The target here is an OB-fold domain-containing protein from Acidimicrobiales, and the starting design is a minibinder of 85 residues. OB folds are small beta barrels, best known for binding nucleic acids and sugars. The binder lays its last helix across a patch of strands and loops, while a loop near its start and the helix that follows cover a neighboring edge. Every structure and every binding effect described here comes out of a computation; none was measured at the bench.

Target sequence: MSPIDPTGTDPERDAGTGAASPAPGAGPVVDPPEGAPERFSPPASPAAEPFWAASRERRLVLQWCRTCERAIHFPREACPSCLGDDLDFRPAAGIGTIYACSTMPVPANPTMAGREPYVVALVDLPEGVRLMADVVGEGALDAAVGDAVAVGWEPLPDGRHLPVVLLAP
Starting binder: QREKIIHLKLWERHLLYEELEDRVSEESREHLAELKEIVESGDVSEEAKERAEELVRRMMELNPDLMWIFYQIYKIVHIYFNANQ

Computed backbone of the complex, before any changes:
């Protein structure tokens, strides 16, 4: 006698052993413009290490205060709301909406030479934090408040990736 | 409204790098104080924008080991003034 299996199939097993919805996969690579100077590497910090480690895999993680159940960006030693240190990192959706943006008509520092004009943005993430990132890719110079974006990843010389944003189709 | 939100985000980033004042020259501490004063004043004139951007560029030049941090501040300053003009 066959065991009772109401579905008669194993869709969850065929879809994967985890069964739960997986975290978003690695985001797209966005190479720097040809001939652009190397970006200088973001400084190391103990608080930000998990964020930058995930960037090697082109994955966005955000710090969370477990007490407040709120995301934090950029990573800190203590929650800015409760001042507690019960903090962890969780996968993020890798999407957002432009809150504010501005075109940089000249390079702000030597490592940005040749990229001008380029757009910088503050991006609201569904996790309730704001990410600052360059807007890159097709149509970037036409970026506007309210535009949907996805996180992409520009390679850094040290094997990490800098998060950038791409306008969503 | 936008001025208030962007002002808070600038100072939130500044607070994250609060030890900057202990890592920079007296000249750069004066520049940080002047930048803070400009932003808190609500002055969004072209003159204030040019001065704020110059202060951050000077601090990047004076502190190349902190270039990443000051570049983040420069981007926020640029967005702040653009949003209020």
């Amino acid at each position: 006698m066959s065991p009772i299996d109401p579905t008669g199939t194993d869709p969850e097993r065929d879809a994967g052993t985890g069964a739960a919805s997986p975290a978003p996969g690695a985001g797209p690579v966005v190479d720097p413009p040809e001939g652009a100077p190397e970006r200088f590497s973001p400084p190391a910090s103990p608080a930000a290490e998990p964020f930058w480690a995930a960037s090697r895999e082109r994955r966005l993680v955000l710090q969370w205060c477990r007490t407040c159940e709120r995301a934090i960006h950029f990573p800190r030693e203590a929650c800015p709301s409760c001042l507690g240190d019960d903090l962890d990192f969780r996968p993020a959706a890798g999407i957002g909406t432009i809150y504010a943006c501005s075109t940089m008509p000249v390079p702000a520092n030597p490592t940005m030479a040749g990229r001008e004009p380029y757009v910088v943005a503050l991006v609201d993430l569904p996790e309730g934090v704001r990410l600052m990132a360059d807007v890159v890719g097709e149509g970037a110079l036409d970026a506007a408040v309210g535009d949907a974006v996805a996180v992409g990843w520009e390679p850094l010389p040290d094997g990490r990736h800098l998060p950038v944003v791409l306008l969503a189709p | 409204q936008r001025e208030k939100i962007i002002h808070l985000k600038l100072w939130e980033r500044h607070l994250l790098y609060e030890e900057l004042e202990d890592r920079v020259s007296e000249e750069s501490r004066e520049h940080l104080a002047e930048l803070k004063e400009i932003v808190e004043s609500g002055d969004v004139s072209e003159e204030a924008k040019e001065r704020a951007e110059e202060l951050v560029r000077r601090m990047m030049e004076l502190n190349p080991d902190l270039m990443w941090i000051f570049y983040q501040i420069y981007k926020i300053v640029h967005i702040y003034f653009n949003a209020n003009q």

In the starting model, most of the contact comes from binder helix 5. Trp68 sits against target Phe40, Pro42, Pro43 and Leu162. Ile79 covers a greasy strip made of target Ala100, Val120, Ala121 and Leu122. Between them, Tyr71 hydrogen-bonds to target Tyr118, Lys75 lies on Val120 and Met132, and His78 reaches Ser102 and Met104. At the other edge, the binder's loop residues Ile5 and Lys9 touch target Tyr99 and Arg130. This design is the first incumbent, the one each mutant has to beat.

The K75M mutant swaps a charged helix 5 side chain for a greasy one, and computed binding goes down. Met75 keeps the lysine's contacts with target Val120 and Met132 and adds Met104, but the neighboring Tyr71 loses its hydrogen bond to Tyr118. Since the greasy contact survives, the lost positive charge may be part of the cost. The incumbent stays.

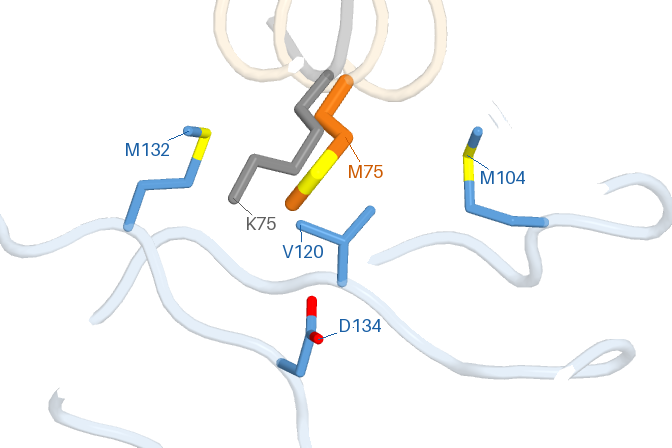
K75M in close-up, with the old side chain in gray, the new one in orange and target residues Met104, Val120, Met132 and Asp134 in blue. Throughout, dashed lines are the polar contacts of just the one model drawn; some don't hold up in repeat predictions, and the text doesn't count them.

Next comes W68I, also on helix 5, and computed binding drops sharply. Trp68 spans target Phe40, Pro42, Pro43 and Leu162, whereas the model with Ile68 never settles into a pose that can be trusted. Isoleucine is smaller and has no aromatic ring, so it probably cannot cover the same greasy surface. The starting design remains the incumbent.

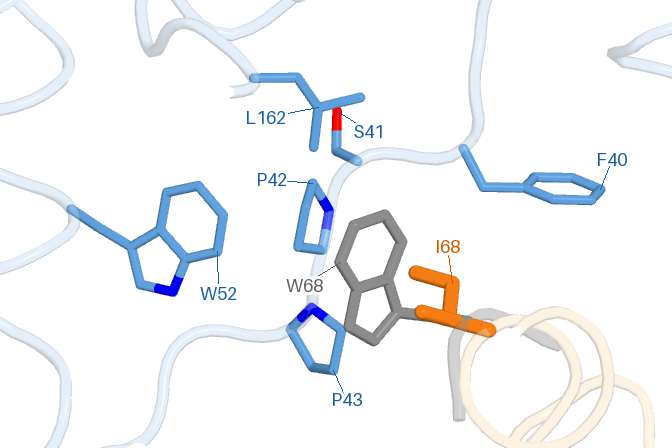
W68I in close-up, with target residues Phe40, Ser41, Pro42, Pro43, Trp52 and Leu162.

Y71L/I76E/N82S changes three helix 5 positions together, and computed binding goes down. Before the change, Tyr71 touches target Ala108 and Met112 and bonds to Tyr118, Ile76 rests on Met132, and Asn82 meets Ser102. Afterward the binder adopts a different pose, and none of the three new side chains holds a steady contact. A charged glutamate is likely a poor stand-in for isoleucine beside Met132, though the trio can't be untangled. The incumbent is unchanged.

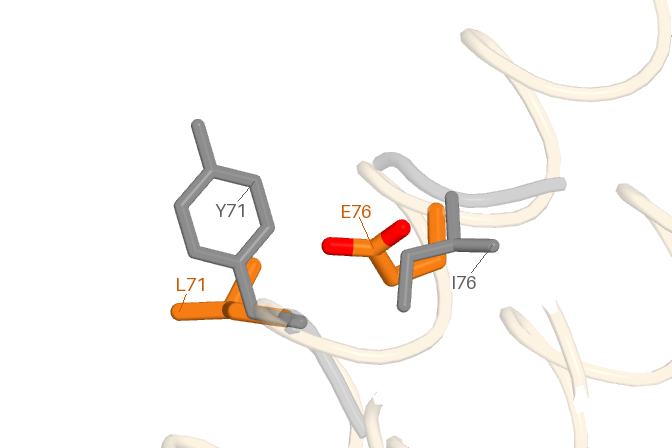
Y71L and I76E in close-up, with the old binder laid onto the new pose and no target residue near enough to draw.

With R2G/Q72F/N82T, computed binding falls a long way. Arg2, in the opening loop, only grazed target Tyr99, and Gly2 does not reach the target. Phe72 stays on Met132, as Gln72 did, and Thr82 keeps Ser102 while adding a hydrogen bond to it. The mutated positions therefore look mostly intact. The losses lie elsewhere: the pose shifts, Ile5 leaves Tyr99, and Tyr71 leaves Ala108 and Met112. The contacts don't say which mutation is responsible, and the starting design is kept.

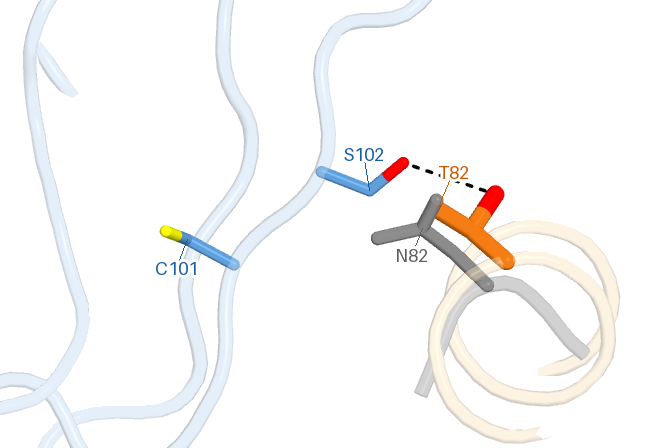
N82T in close-up, with target residues Cys101 and Ser102.

The H78K mutant leaves computed binding about level. His78 hydrogen-bonds to target Ser102 and lies on Met104; Lys78 gives up the bond but keeps Met104, and nearby Ile79 picks up Cys101. Lysine's long carbon chain can plausibly cover the methionine as well as histidine does. With no gain to carry forward, the incumbent stands.

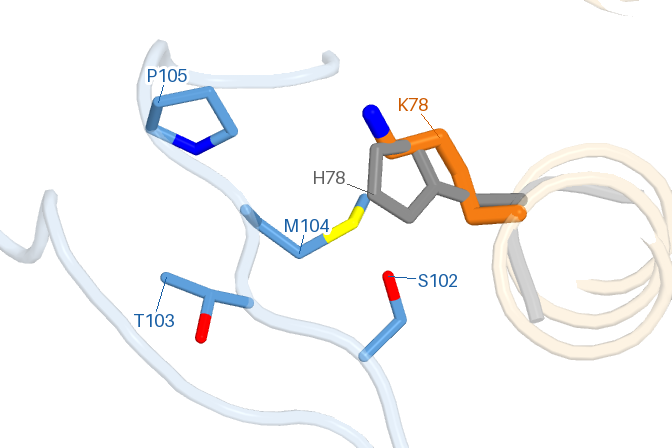
H78K in close-up, with target residues Ser102, Thr103, Met104 and Pro105.

I69P/Y71M/H78S is another helix 5 trio, and this time computed binding goes up. Residue 69 has no steady target contact before or after. Met71 gives up Tyr71's contact with Ala108 and its bond to Tyr118, keeps Met112 and gains Phe40. Ser78 stays on Met104 but drops the bond to Ser102. Away from the mutations, binder Glu12 now forms a salt bridge with target Arg130, while Ile5 lets go of Tyr99. That pairing of opposite charges may help, but nothing here shows which of the three mutations matters. All three are carried forward in the new incumbent.

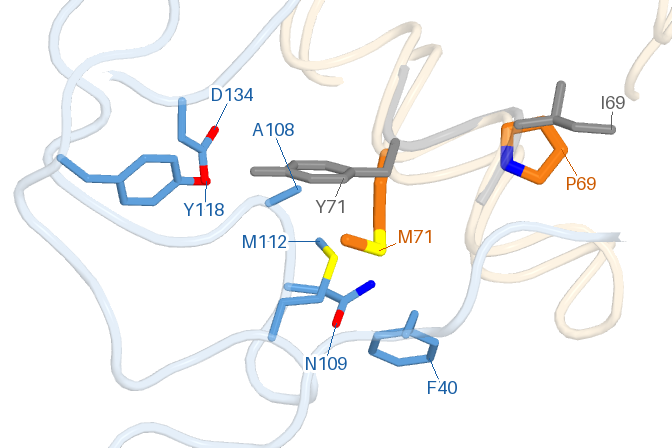
Y71M and I69P in close-up, with target residues Phe40, Ala108, Asn109, Met112, Tyr118 and Asp134.

On helix 1, L10Y makes no real difference to computed binding. Leu10 rests on target Pro80, and Tyr10 has no steady contact at all. That contact is probably worth little. The incumbent keeps its leucine.

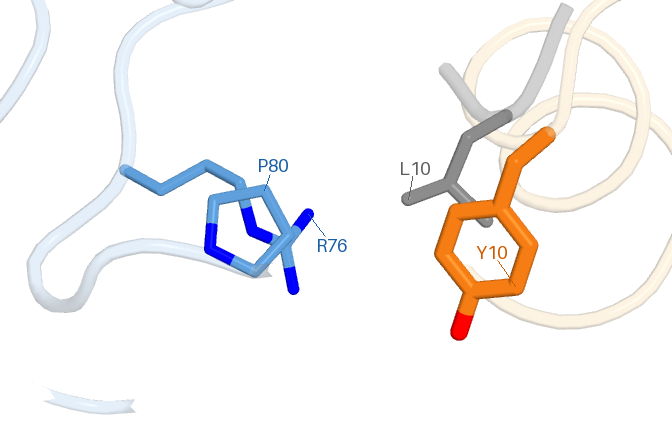
L10Y in close-up, with target residues Arg76 and Pro80.

One position along, W11E raises computed binding. Trp11 lies on target His73 and Met132; Glu11 merely brushes His73, Phe74 and Pro80. So the gain comes despite less contact. One possible reason is charge, since this edge of the target carries the basic residues Arg76 and Arg130, and an acidic side chain should suit such surroundings. W11E joins the earlier trio in the new incumbent.

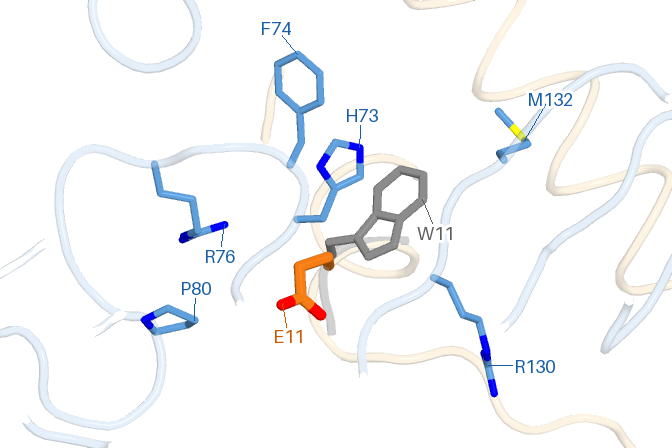
W11E in close-up, with target residues His73, Phe74, Arg76, Pro80, Arg130 and Met132.

For H14P, still on helix 1, computed binding goes down. Pro14 actually sits more firmly on target Arg76 than His14, which scarcely reached it. The damage shows up at binder Lys9, which loses its contact with Arg130 and its side chain's hydrogen bond to the backbone of Gly128. Proline is rigid and may disturb the way helix 1 and the loop before it are held. The incumbent keeps His14.

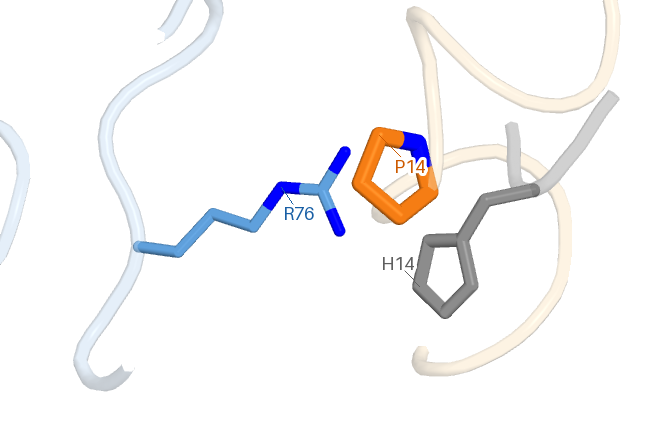
H14P in close-up, with target residue Arg76.

The E11P mutant sends computed binding down steeply. Glu11's light touches on His73, Phe74 and Pro80 vanish, but the wider changes look more serious: the pose shifts, Lys9 loses Gly128 and Arg130, and Glu12 loses its salt bridge with Arg130. Proline has neither glutamate's charge nor its flexibility, and either could matter. Glu11 stays in the incumbent.

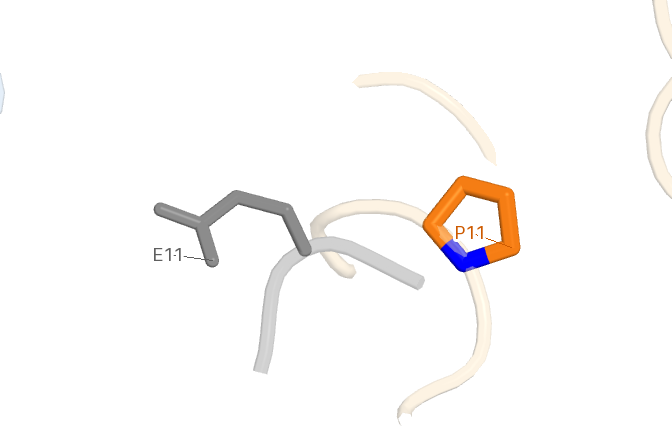
E11P in close-up, with the old binder laid onto the new pose and no target residue near enough to draw.

E12R/R57E/Y74Q alters three separate contact points, and computed binding falls heavily. In the incumbent, Glu12 touches target Leu122 and pairs with Arg130, Arg57 on helix 4 lies on Ala108, and Tyr74 on helix 5 covers Met104. The mutant gives no reliable pose, so its new contacts can't be read. Arg12 would put a positive charge where the target already has one, a likely source of repulsion, but the three effects aren't separated. The incumbent is retained.

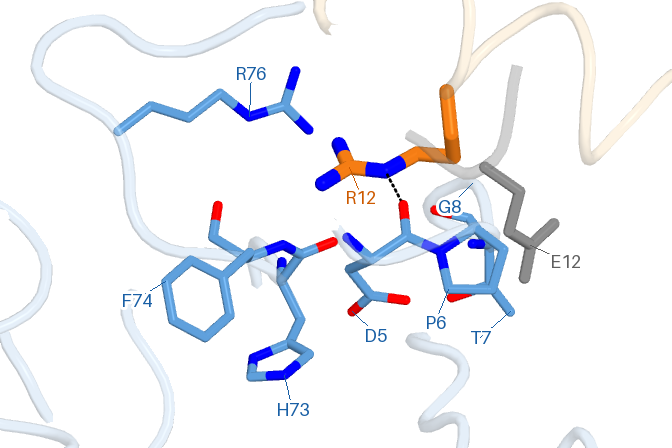
E12R in close-up, with target residues Asp5, Pro6, Thr7, Gly8, His73, Phe74 and Arg76.

In H14P/K75P/S78K, computed binding is again far lower. Lys75 in the incumbent touches target Tyr118, Val120 and Met132 and forms a salt bridge with Asp134, despite lying near the like-charged Arg39. Pro75 keeps only Val120. Lys78 holds Met104 without Ser78's bond to Ser102, Pro14 still just grazes Arg76, and Lys9 again loses Gly128 and Arg130 as the pose shifts. H14P alone already lowered computed binding; losing the charge at 75 may add to that, though K75P is not tested by itself. The incumbent doesn't change.

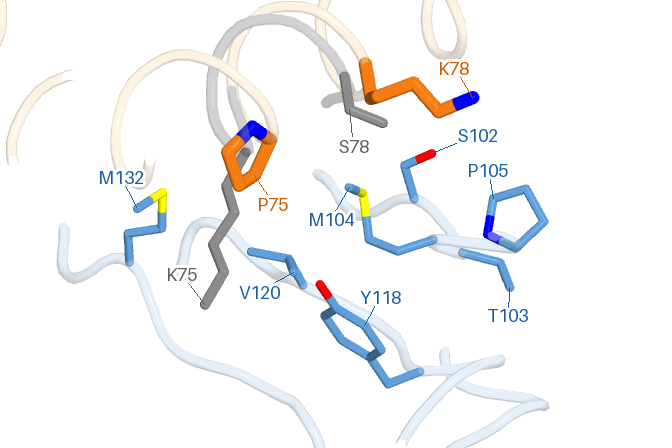
K75P and S78K in close-up, with target residues Ser102, Thr103, Met104, Pro105, Tyr118, Val120 and Met132.

R13L is a helix 1 mutation at a residue with no steady target contact, and computed binding drops a great deal. Leu13 doesn't touch the target either. Still, the pose shifts, Ile6 leaves Tyr99, and Lys9 loses its bond to Gly128 and its place near Arg130. Direct contacts can't explain why this arginine matters, so the incumbent simply keeps it.

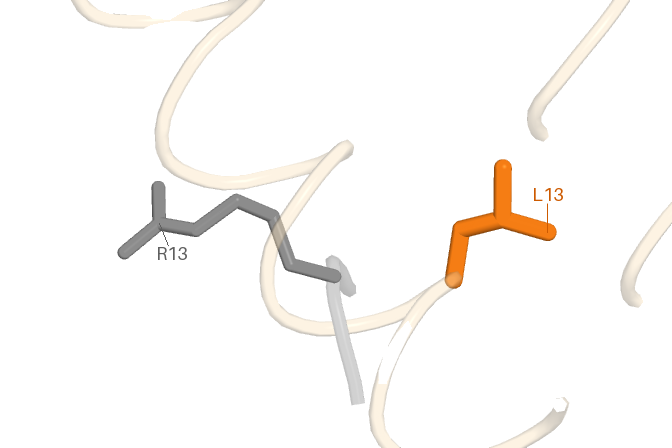
R13L in close-up, with no target residue near enough to draw.

The Q1M/E11P/I76F mutant also shows a large fall in computed binding. Residue 1 is idle in both versions, and Phe76 keeps Ile76's contact with Met132 while adding Leu122. Pro11 loses the light touches of Glu11, and once more Ile6 and Lys9 lose their contacts at the other edge. E11P alone was enough to cause a drop of this kind, so it is the likeliest culprit, and I76F remains unjudged. The incumbent holds.

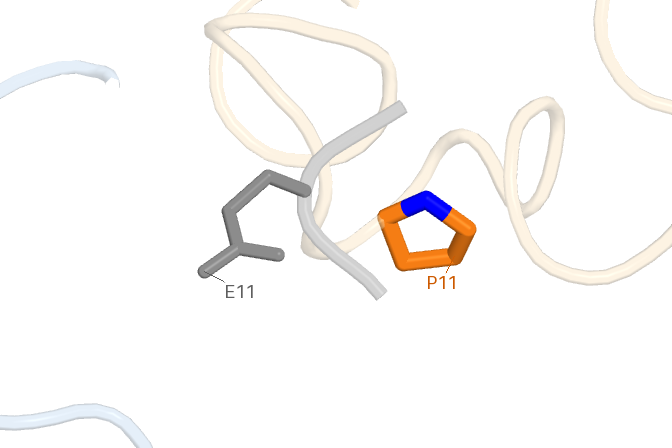
E11P in close-up, with the old binder laid onto the new pose and no target residue near enough to draw.

With S78K, computed binding barely moves. Lys78 loses the hydrogen bond to target Ser102 but stays on Met104; Met71 gains Met112, and Ile79 lets go of Ser102. As with histidine at this position, swapping in lysine seems to cost little as long as Met104 stays covered. Ser78 remains.

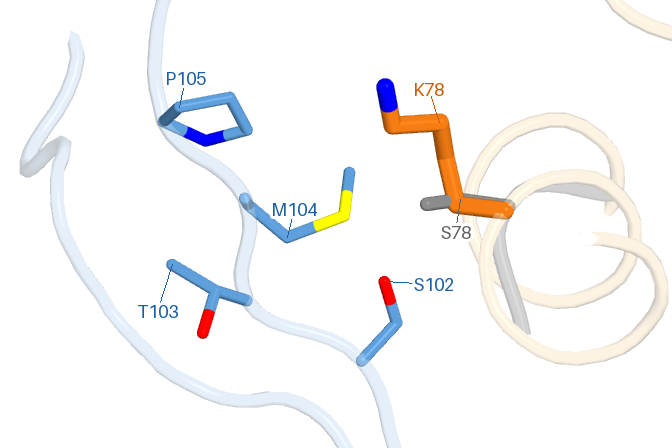
S78K in close-up, with target residues Ser102, Thr103, Met104 and Pro105.

That leaves the incumbent carrying W11E/I69P/Y71M/H78S as the best design, with computed binding far above the start and a confidently predicted interface.

Best design: QREKIIHLKLEERHLLYEELEDRVSEESREHLAELKEIVESGDVSEEAKERAEELVRRMMELNPDLMWPFMQIYKIVSIYFNANQ

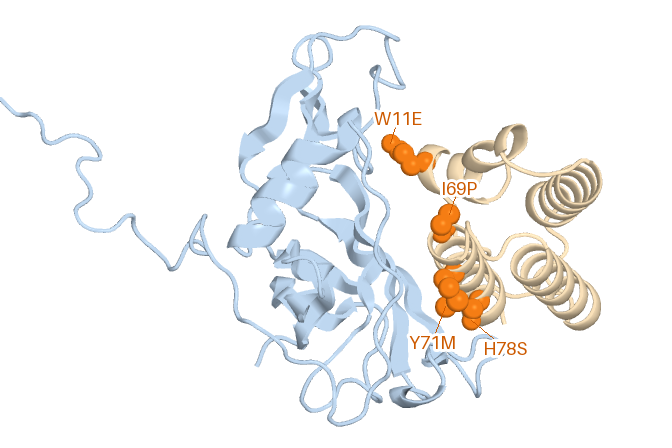
The whole complex, with the target in pale blue, the binder in pale orange and the side chains that differ from the start as orange spheres.

What does this target want from a binder? The predictions favor a broad aromatic side chain at 68, where tryptophan covers Phe40, Pro42, Pro43 and Leu162 and isoleucine fails. They favor lysine at 75, which can lie on Val120 and Met132 while its charge meets Asp134; methionine does worse there, and proline appears only in a losing group. Ile79, never mutated, fills the greasy strip from Ala100 to Leu122, so a greasy residue is the natural choice.

Around Arg130, the predictions favor acid on helix 1. Glutamate at 11 beats both tryptophan and proline, and Glu12 pairs with Arg130 directly, though its reversal to arginine was tested only alongside other changes. Lys9 is worth protecting too: its side chain holds the backbone of Gly128, and that contact disappears in several of the weaker mutants. Avoid proline at 11 and 14, and keep Arg13 even though its role is unclear.

Other positions are more forgiving or less certain. Position 78 accepts lysine in place of either histidine or serine, and position 10 takes leucine or tyrosine. Methionine at 71 and proline at 69 belong to a winning group, but neither has been shown to help alone. At 72, 76 and 82, the replacements were tried only in losing groups, so keeping glutamine, isoleucine and asparagine is the cautious choice, not a proven rule.